# Side-chain swaps in a minibinder against a Gordonibacter HIRAN domain

The target is a HIRAN domain-containing protein from Gordonibacter sp.

Target sequence: MYEPSKHYATFNIRGMQFSESALVVGSLKVGDKLKLVPEFDNPFDSQAIAVYTGKTRLGYVPREMNELLSMFLYYGYEDAFTCRILAIDLTEHPAKQITAAIYIKDARKK

Starting binder: SKKKLRKFLKKVRKKIKKYRKSGRILKIKKRLRKIGYTEEEIDIGFDFIDKDKLGGNDDDDDVDEEEVEKLTDKDVTQGFNQAYIAAMHQSQ

In silico complex, binder last:
């Protein structure tokens, strides 16, 4: 049986208030692809992983998920992961507005 | 875009002025507390809206009263959330 990708984690995007996310949240849609961008030079947390839509940072992956994910990204495995918006509710507190999920792509040869 | 957000927040500001006159602002503040804002955070967001801190020059355009009338409590809540995010980002 073929499984082209596997769910890795679901999370609420954190830290939206530290970015220009207010400018773009109204154009986001469920299913949109997001980009995971590690911030290895972040002086507050070298494992921080920013979440982008296009060129705009929406916020961050929660810290408790970062150790393993940051390690894979550090060693160049960014193509192993995809990130997509699962839910948007702009009437909730900013910490709960955008739910995203990360999936592991099937890199096995078929 | 910043222009779209600015136009939206100007409508929200006008709706908030109406809610202050009618007393409905108390219901909005109660909802903001329920979703998790503290009183200080509520003050921050309303200050951003009231002072039109995103607005630059004015804008221009006159606010369309029919669009203001159509705004719901959820639209105002969404507007508050976006103002709060913008206020916190500017303050760094």
């Amino acid at each position: 049986m073929y499984e082209p990708s596997k769910h890795y984690a679901t999370f609420n995007i954190r830290g939206m208030q530290f970015s220009e996310s207010a400018l773009v949240v109204g154009s986001l849609k469920v299913g949109d692809k997001l980009k995971l961008v590690p911030e290895f030079d972040n002086p507050f947390d070298s494992q921080a992983i920013a979440v982008y839509t296009g060129k705009t940072r929406l916020g961050y992956v929660p810290r408790e998920m970062n150790e393993l994910l940051s390690m894979f990204l550090y060693y160049g495995y960014e193509d192993a992961f995809t990130c997509r918006i699962l839910a948007i509710d702009l009437t909730e507190h900013p910490a709960k507005q955008i739910t995203a999920a990360i999936y592991i792509k099937d890199a096995r040869k078929k | 875009s910043k222009k779209k957000l600015r136009k939206f927040l100007k409508k929200v500001r006008k709706k908030i002025k109406k809610y202050r006159k009618s007393g409905r602002i108390l219901k909005i503040k109660k909802r903001l507390r329920k979703i998790g804002y503290t009183e200080e955070e509520i003050d921050i967001g309303f200050d951003f809206i009231d002072k039109d801190k995103l607005g630059g020059n004015d804008d221009d355009d006159d606010v369309d009263e029919e669009e203001v009338e159509k705004l719901t409590d959820k639209d105002v809540t969404q507007g508050f959330n976006q103002a709060y995010i913008a206020a916190m980002h500017q303050s760094q």

All structures and binding effects here are computed estimates, and only experiments could confirm them.

## Round 1: K74T and Y84L

With K74T and Y84L, the binder is predicted to hold the target far less firmly than the parent (the best design so far, here the starting one). In the parent, both residues sit in the binder's fifth helix, where K74 rests against the target's T91 and Y84 just grazes its P94. The variant has no reliable modeled pose. Shorter side chains may fail to reach this target loop, but the two effects can't be separated.

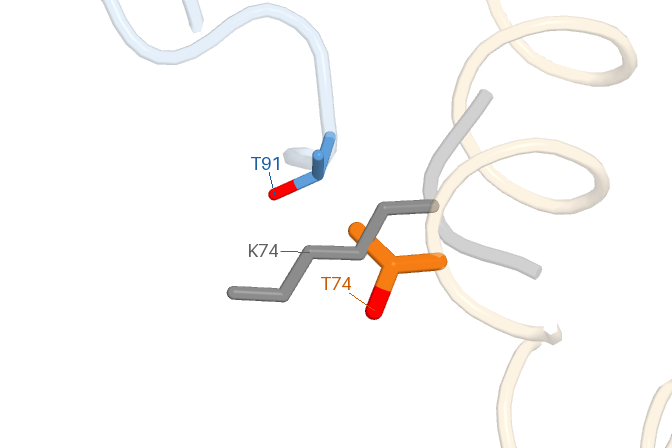
K74T beside the target's T91, with the old side chain in gray, the new one in orange and target residues in blue. Here and below, any dashes link polar atoms that lie close in one sampled model; only those that persist from model to model count as bonds in the text.

## Round 2: I35A and H89R

For the I35A/H89R variant, predicted affinity falls sharply. The parent's I35, in helix 2, leans on the target's E92. Its H89, in helix 5, hydrogen-bonds to the backbone at the target's Q17 and S19 and lies against S19 and E20. Alanine gives up bulk and arginine trades a compact ring for a flexible charged chain. Either could be costly, and the variant's placement is too uncertain to say which.

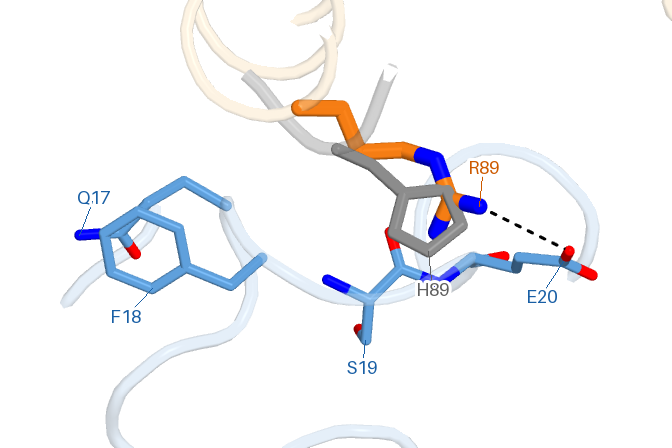
H89R with target residues Q17, F18, S19 and E20.

## Round 3: H89Y

Predicted affinity after H89Y stands above the parent's. Tyrosine keeps the backbone-to-backbone hydrogen bond with the target's Q17 and the packing against S19 and E20. It loses the bond to the S19 backbone but adds contact with F18. The larger aromatic ring probably covers enough extra surface to repay that loss. H89Y is carried forward.

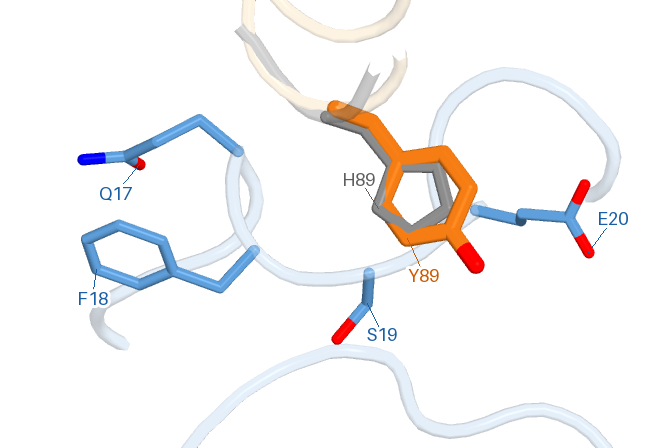
H89Y with target residues Q17, F18, S19 and E20.

## Round 4: K74G and N81K

The binder bearing K74G and N81K is expected to engage the target far less tightly than the parent does. N81, in helix 5, hydrogen-bonds to the backbone of the target's L90 and E92. Asparagine's short amide suits that job, and a long lysine is unlikely to match its geometry. Glycine at 74 also removes the side chain that meets the target's T91 and may weaken the helix. No dependable pose emerges, so these remain inferences.

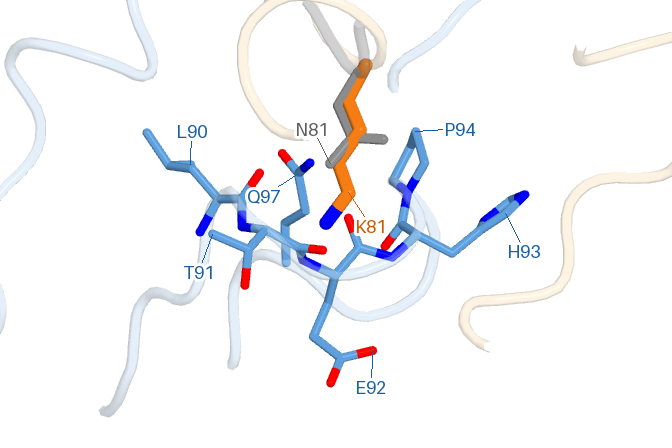
N81K laid onto the parent's pose, with target residues L90 to P94 and Q97.

## Round 5: Y37V and N81S

Modeling suggests that Y37V with N81S greatly loosens binding. The parent's Y37 sits in a loop and covers the target's H93 and P94, which a small valine would struggle to do. Serine at 81 can hydrogen-bond, but may be too short to bridge the target's L90 and E92. Both swaps bear on the same target loop, and the variant can't be placed with confidence.

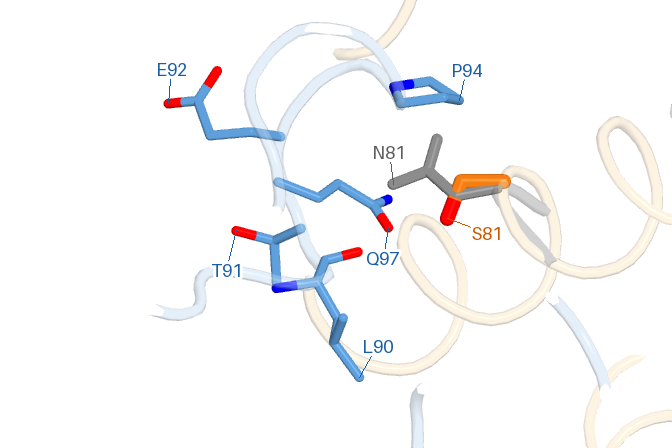
N81S laid onto the parent's pose, with target residues L90, T91, E92, P94 and Q97.

## Round 6: A86Y and M88R

The predicted binding outlook for A86Y with M88R is positive. Both sit in helix 5. Alanine at 86 hardly reaches the target's A22, whereas tyrosine lies against both A22 and L23. Arginine at 88 packs against the target's Q17, as methionine does. Better coverage of the nonpolar A22/L23 patch is a plausible cause, though neither swap is tested alone. Both join the parent.

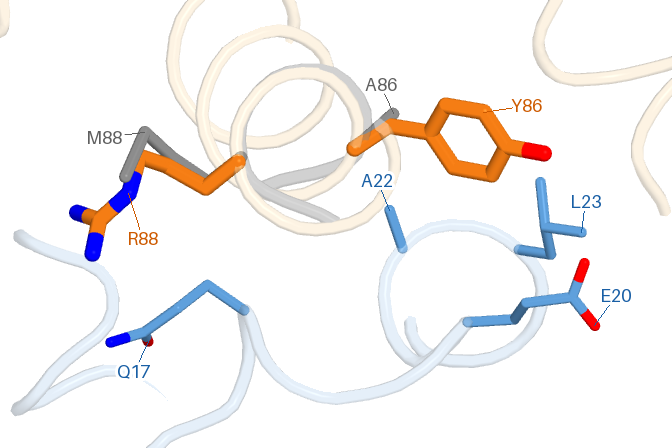
A86Y and M88R with target residues Q17, E20, A22 and L23.

## Round 7: G36T and Q92V

With G36T and Q92V, the modeled binder holds the target much less firmly. The parent's C-terminal Q92 hydrogen-bonds to the backbone of the target's Q17 and touches F18, while valine makes no lasting contact. Loop position 36 only brushes the target's H93 either way. The lost glutamine contacts are the visible change, but replacing a flexible glycine could also strain the binder's loop.

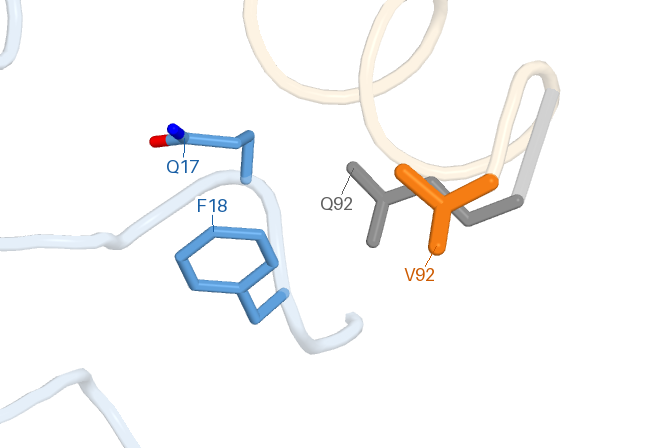
Q92V with target residues Q17 and F18.

## Round 8: N81G and Y89V

For the N81G/Y89V variant, computed affinity drops steeply. Glycine at 81 gives up both hydrogen bonds to the target's L90/E92 backbone. Valine at 89 has a backbone bond to the target's Q17 and still meets F18 and S19, but no longer E20.

Elsewhere, the binder's Q82 loses its hold on the target's A22 and V25, and the binder's Q92 loses its bond to Q17. The binder's E41 and Y84 gain contacts with the target's H93 and P94, respectively, but these apparently can't offset losses along so much of helix 5.

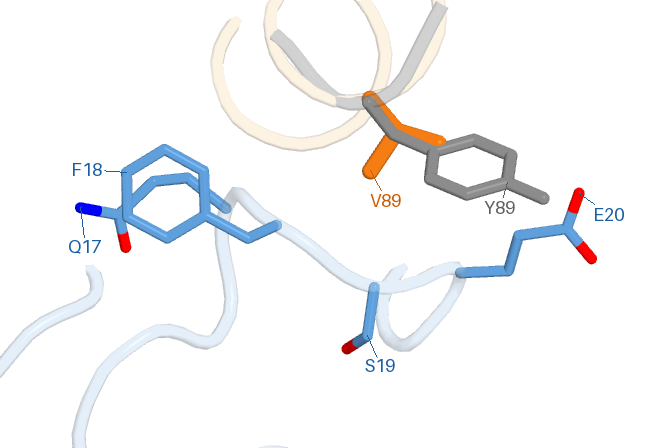
Y89V with target residues Q17, F18, S19 and E20.

## Round 9: S1Q and Y37H

Affinity after S1Q and Y37H is predicted to exceed the parent's. At the binder's N-terminus, serine's backbone hydrogen bond with the target's L23 gives way to packing by glutamine. Histidine at 37 keeps a ring against the target's H93 and P94.

The binder's E41, in helix 3, now hydrogen-bonds to H93, and its Y84 settles against P94. The smaller ring may make room for these contacts, although both also appear in round 8 without it, so the cause of the gain is uncertain. Both swaps are kept.

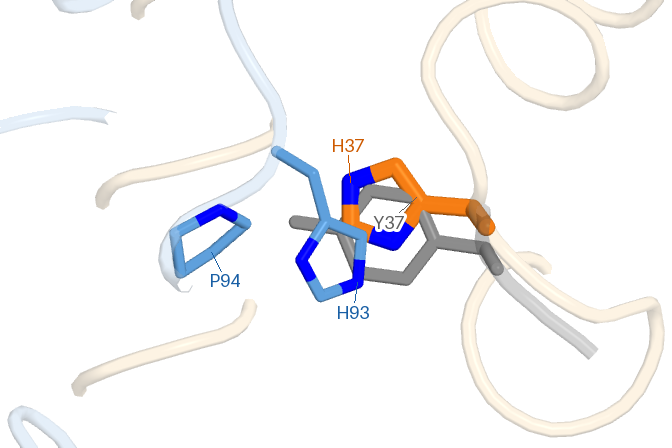
Y37H with target residues H93 and P94.

## Round 10: N81H and Y84F

The binder bearing N81H and Y84F engages the target much less tightly in the prediction. Histidine keeps the hydrogen bonds to the target's L90 and E92 and adds packing on T91, E92 and P94. Phenylalanine still touches P94. However, the binder shifts position and its E41 loses the bond to the target's H93.

Histidine may be too bulky here, or the missing tyrosine hydroxyl may matter. Either way, extra contacts need not mean a better fit.

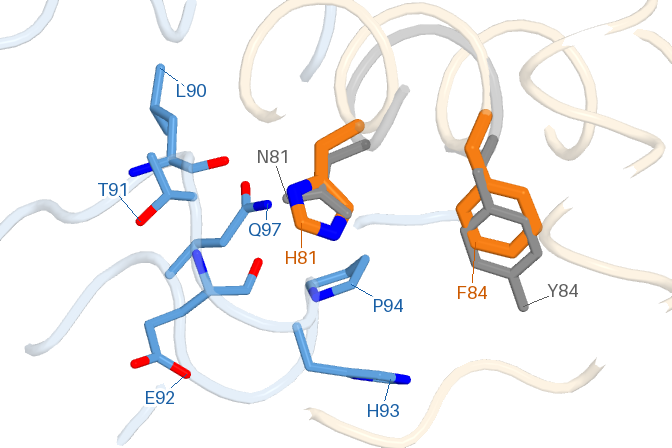
N81H and Y84F with target residues L90 to P94 and Q97.

## Round 11: L5N

The modeled complex suggests that L5N loosens binding considerably. Leucine, in helix 1, packs against the target's A22 and L23. Asparagine hydrogen-bonds to the backbone of both but packs only on L23. Farther off, the binder's Y89 gains contact with the target's Q17 and its K74 loses contact with T91.

This single swap suggests that position 5 needs hydrophobic bulk. A partly buried amide must shed water, and the new hydrogen bonds may not repay that cost.

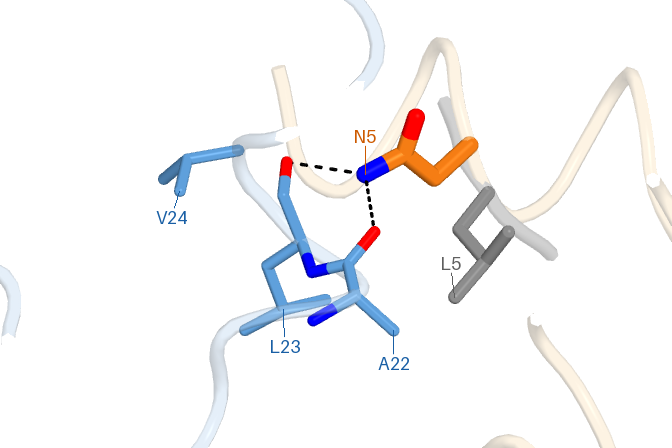
L5N with target residues A22, L23 and V24.

## Round 12: I85T

The computed binding outlook for I85T is roughly neutral. Isoleucine, in helix 5, touches the target's M16, A22 and P94. Threonine keeps the first two, and the binder's N81 picks up P94. Threonine is branched like isoleucine, which may explain why a smaller, more polar residue is tolerated. The parent keeps I85.

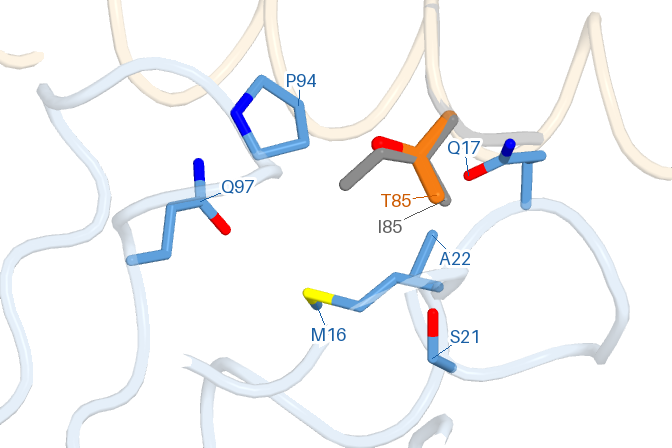
I85T with target residues M16, Q17, S21, A22, P94 and Q97.

## Round 13: Q1V and N81D

With Q1V and N81D, the binder is expected to hold the target far less firmly. The parent's Q1 packs against the target's L23, a job valine could plausibly do. Aspartate is the likelier culprit: it has asparagine's shape, but can't donate hydrogen bonds to backbone carbonyls and brings a negative charge near the target's E92. The variant lacks a trustworthy pose against which to check this.

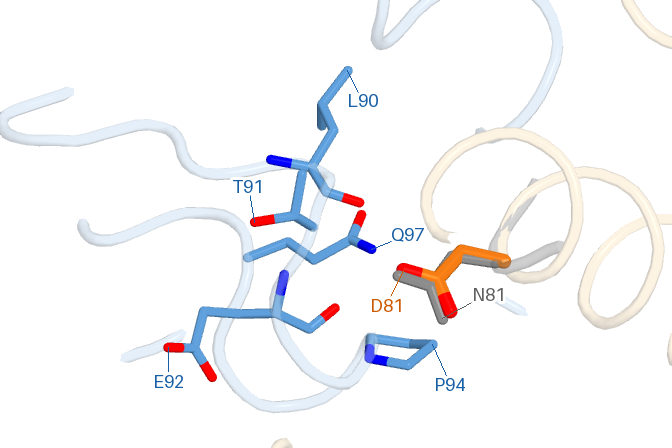
N81D laid onto the parent's pose, with target residues L90, T91, E92, P94 and Q97.

## Round 14: Q1N and K74L

For the Q1N/K74L variant, predicted affinity stays about level. The shorter asparagine only skims the target's L23, while leucine takes over lysine's packing on the target's T91. Position 74 therefore seems not to need a charge, and the contact at position 1 looks dispensable, unless the two effects cancel. Neither swap is kept.

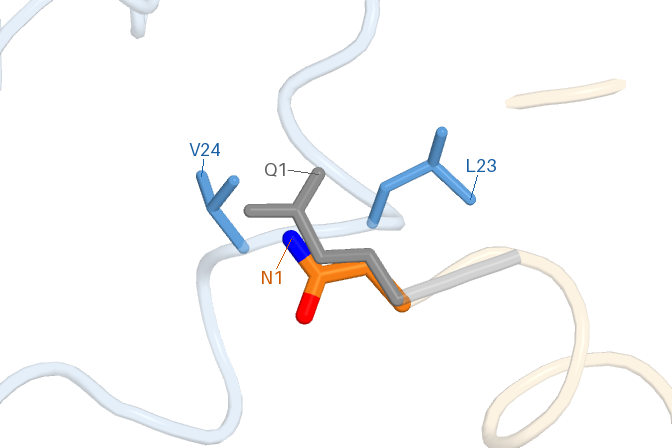
Q1N with target residues L23 and V24.

## Round 15: E41Q and Y84R

Computed affinity after E41Q and Y84R stands far below the parent's. Both residues face one target loop, with E41 bonding to H93 and Y84 resting on P94. A neutral glutamine may be a weaker partner for histidine, and arginine lacks the aromatic face that suits proline. With no convincing pose, the loss can't be assigned to either.

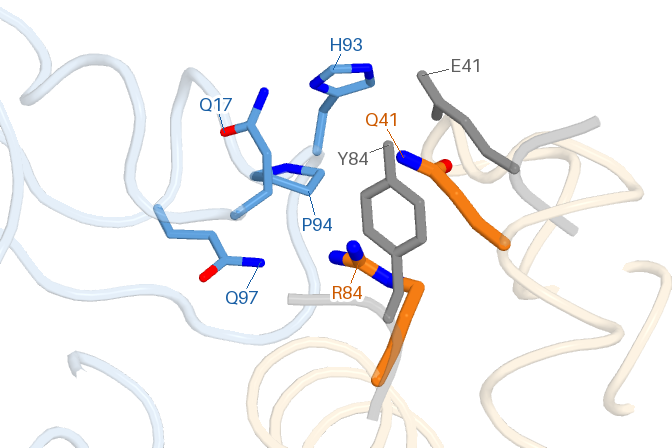
Y84R and E41Q with target residues Q17, H93, P94 and Q97.

## Round 16: E41Q and Q82E

The binder bearing E41Q and Q82E is predicted to engage the target much less tightly. The parent's Q82, in helix 5, hydrogen-bonds to the backbone of the target's A22 and packs against V25. Glutamate would lose the amide donor and put a charge beside nonpolar residues. This pose is also unresolved, and E41Q, shared with round 15, could account for both losses.

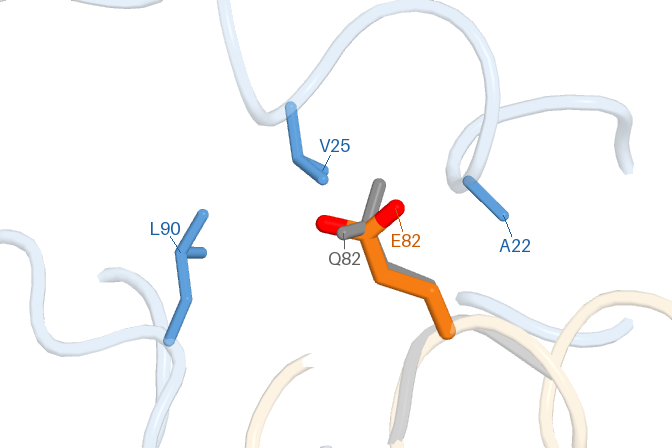
Q82E laid onto the parent's pose, with target residues A22, V25 and L90.

## Round 17: K2I and L5F

The modeled complex suggests that K2I with L5F leaves binding essentially unchanged. In helix 1, isoleucine meets the target's L23 as lysine does, and phenylalanine covers A22 and L23 as leucine does. Together with round 11, this suggests that position 5 needs nonpolar character more than an exact shape. The parent stays.

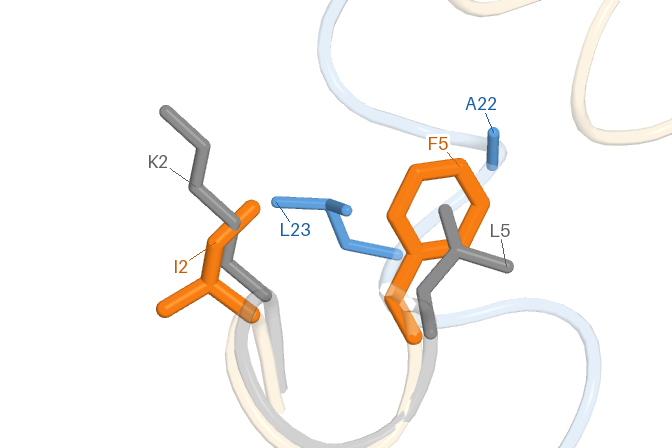
L5F and K2I with target residues A22 and L23.

## What this target wants

The best design overall comes from round 9 and carries S1Q, Y37H, A86Y, M88R and H89Y. It has a confidently modeled interface and is predicted to bind far better than the starting binder.

Final binder: QKKKLRKFLKKVRKKIKKYRKSGRILKIKKRLRKIGHTEEEIDIGFDFIDKDKLGGNDDDDDVDEEEVEKLTDKDVTQGFNQAYIYARYQSQ

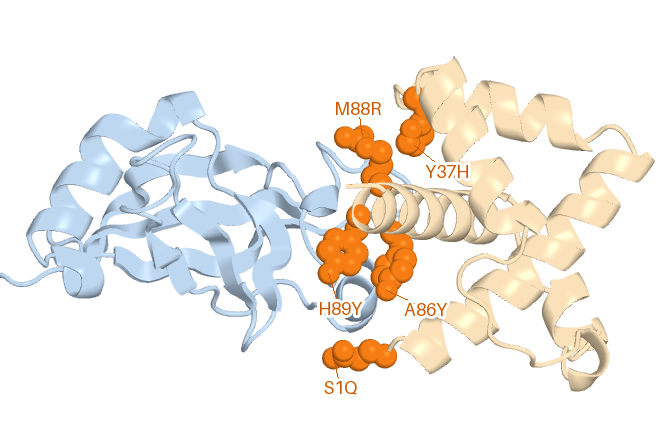
The final complex, with the target in pale blue, the binder in pale orange and side chains that differ from the start as orange spheres.

Helix 5 carries most of the interface. The predictions favor tyrosine at binder position 89, against the target's F18 to E20, and nonpolar bulk over the target's A22 and L23, supplied by leucine or phenylalanine at 5 and probably by Y86. Single swaps back the preferences at 5 and 89, while the rest lean on paired ones.

Against the target's L90 to P94 loop, the predictions favor a compact amide at binder position 81. All five replacements fare badly, though each comes with a second swap. They also support keeping rings at 37 and 84, E41 for the target's H93, and Q82 for its A22 backbone. Binder positions 1, 2, 74 and 85 tolerate some change.

The swaps to avoid, on these predictions, are a small polar residue at 5, a change of size or charge at 81, and an acid in place of an amide that bonds to the target's backbone.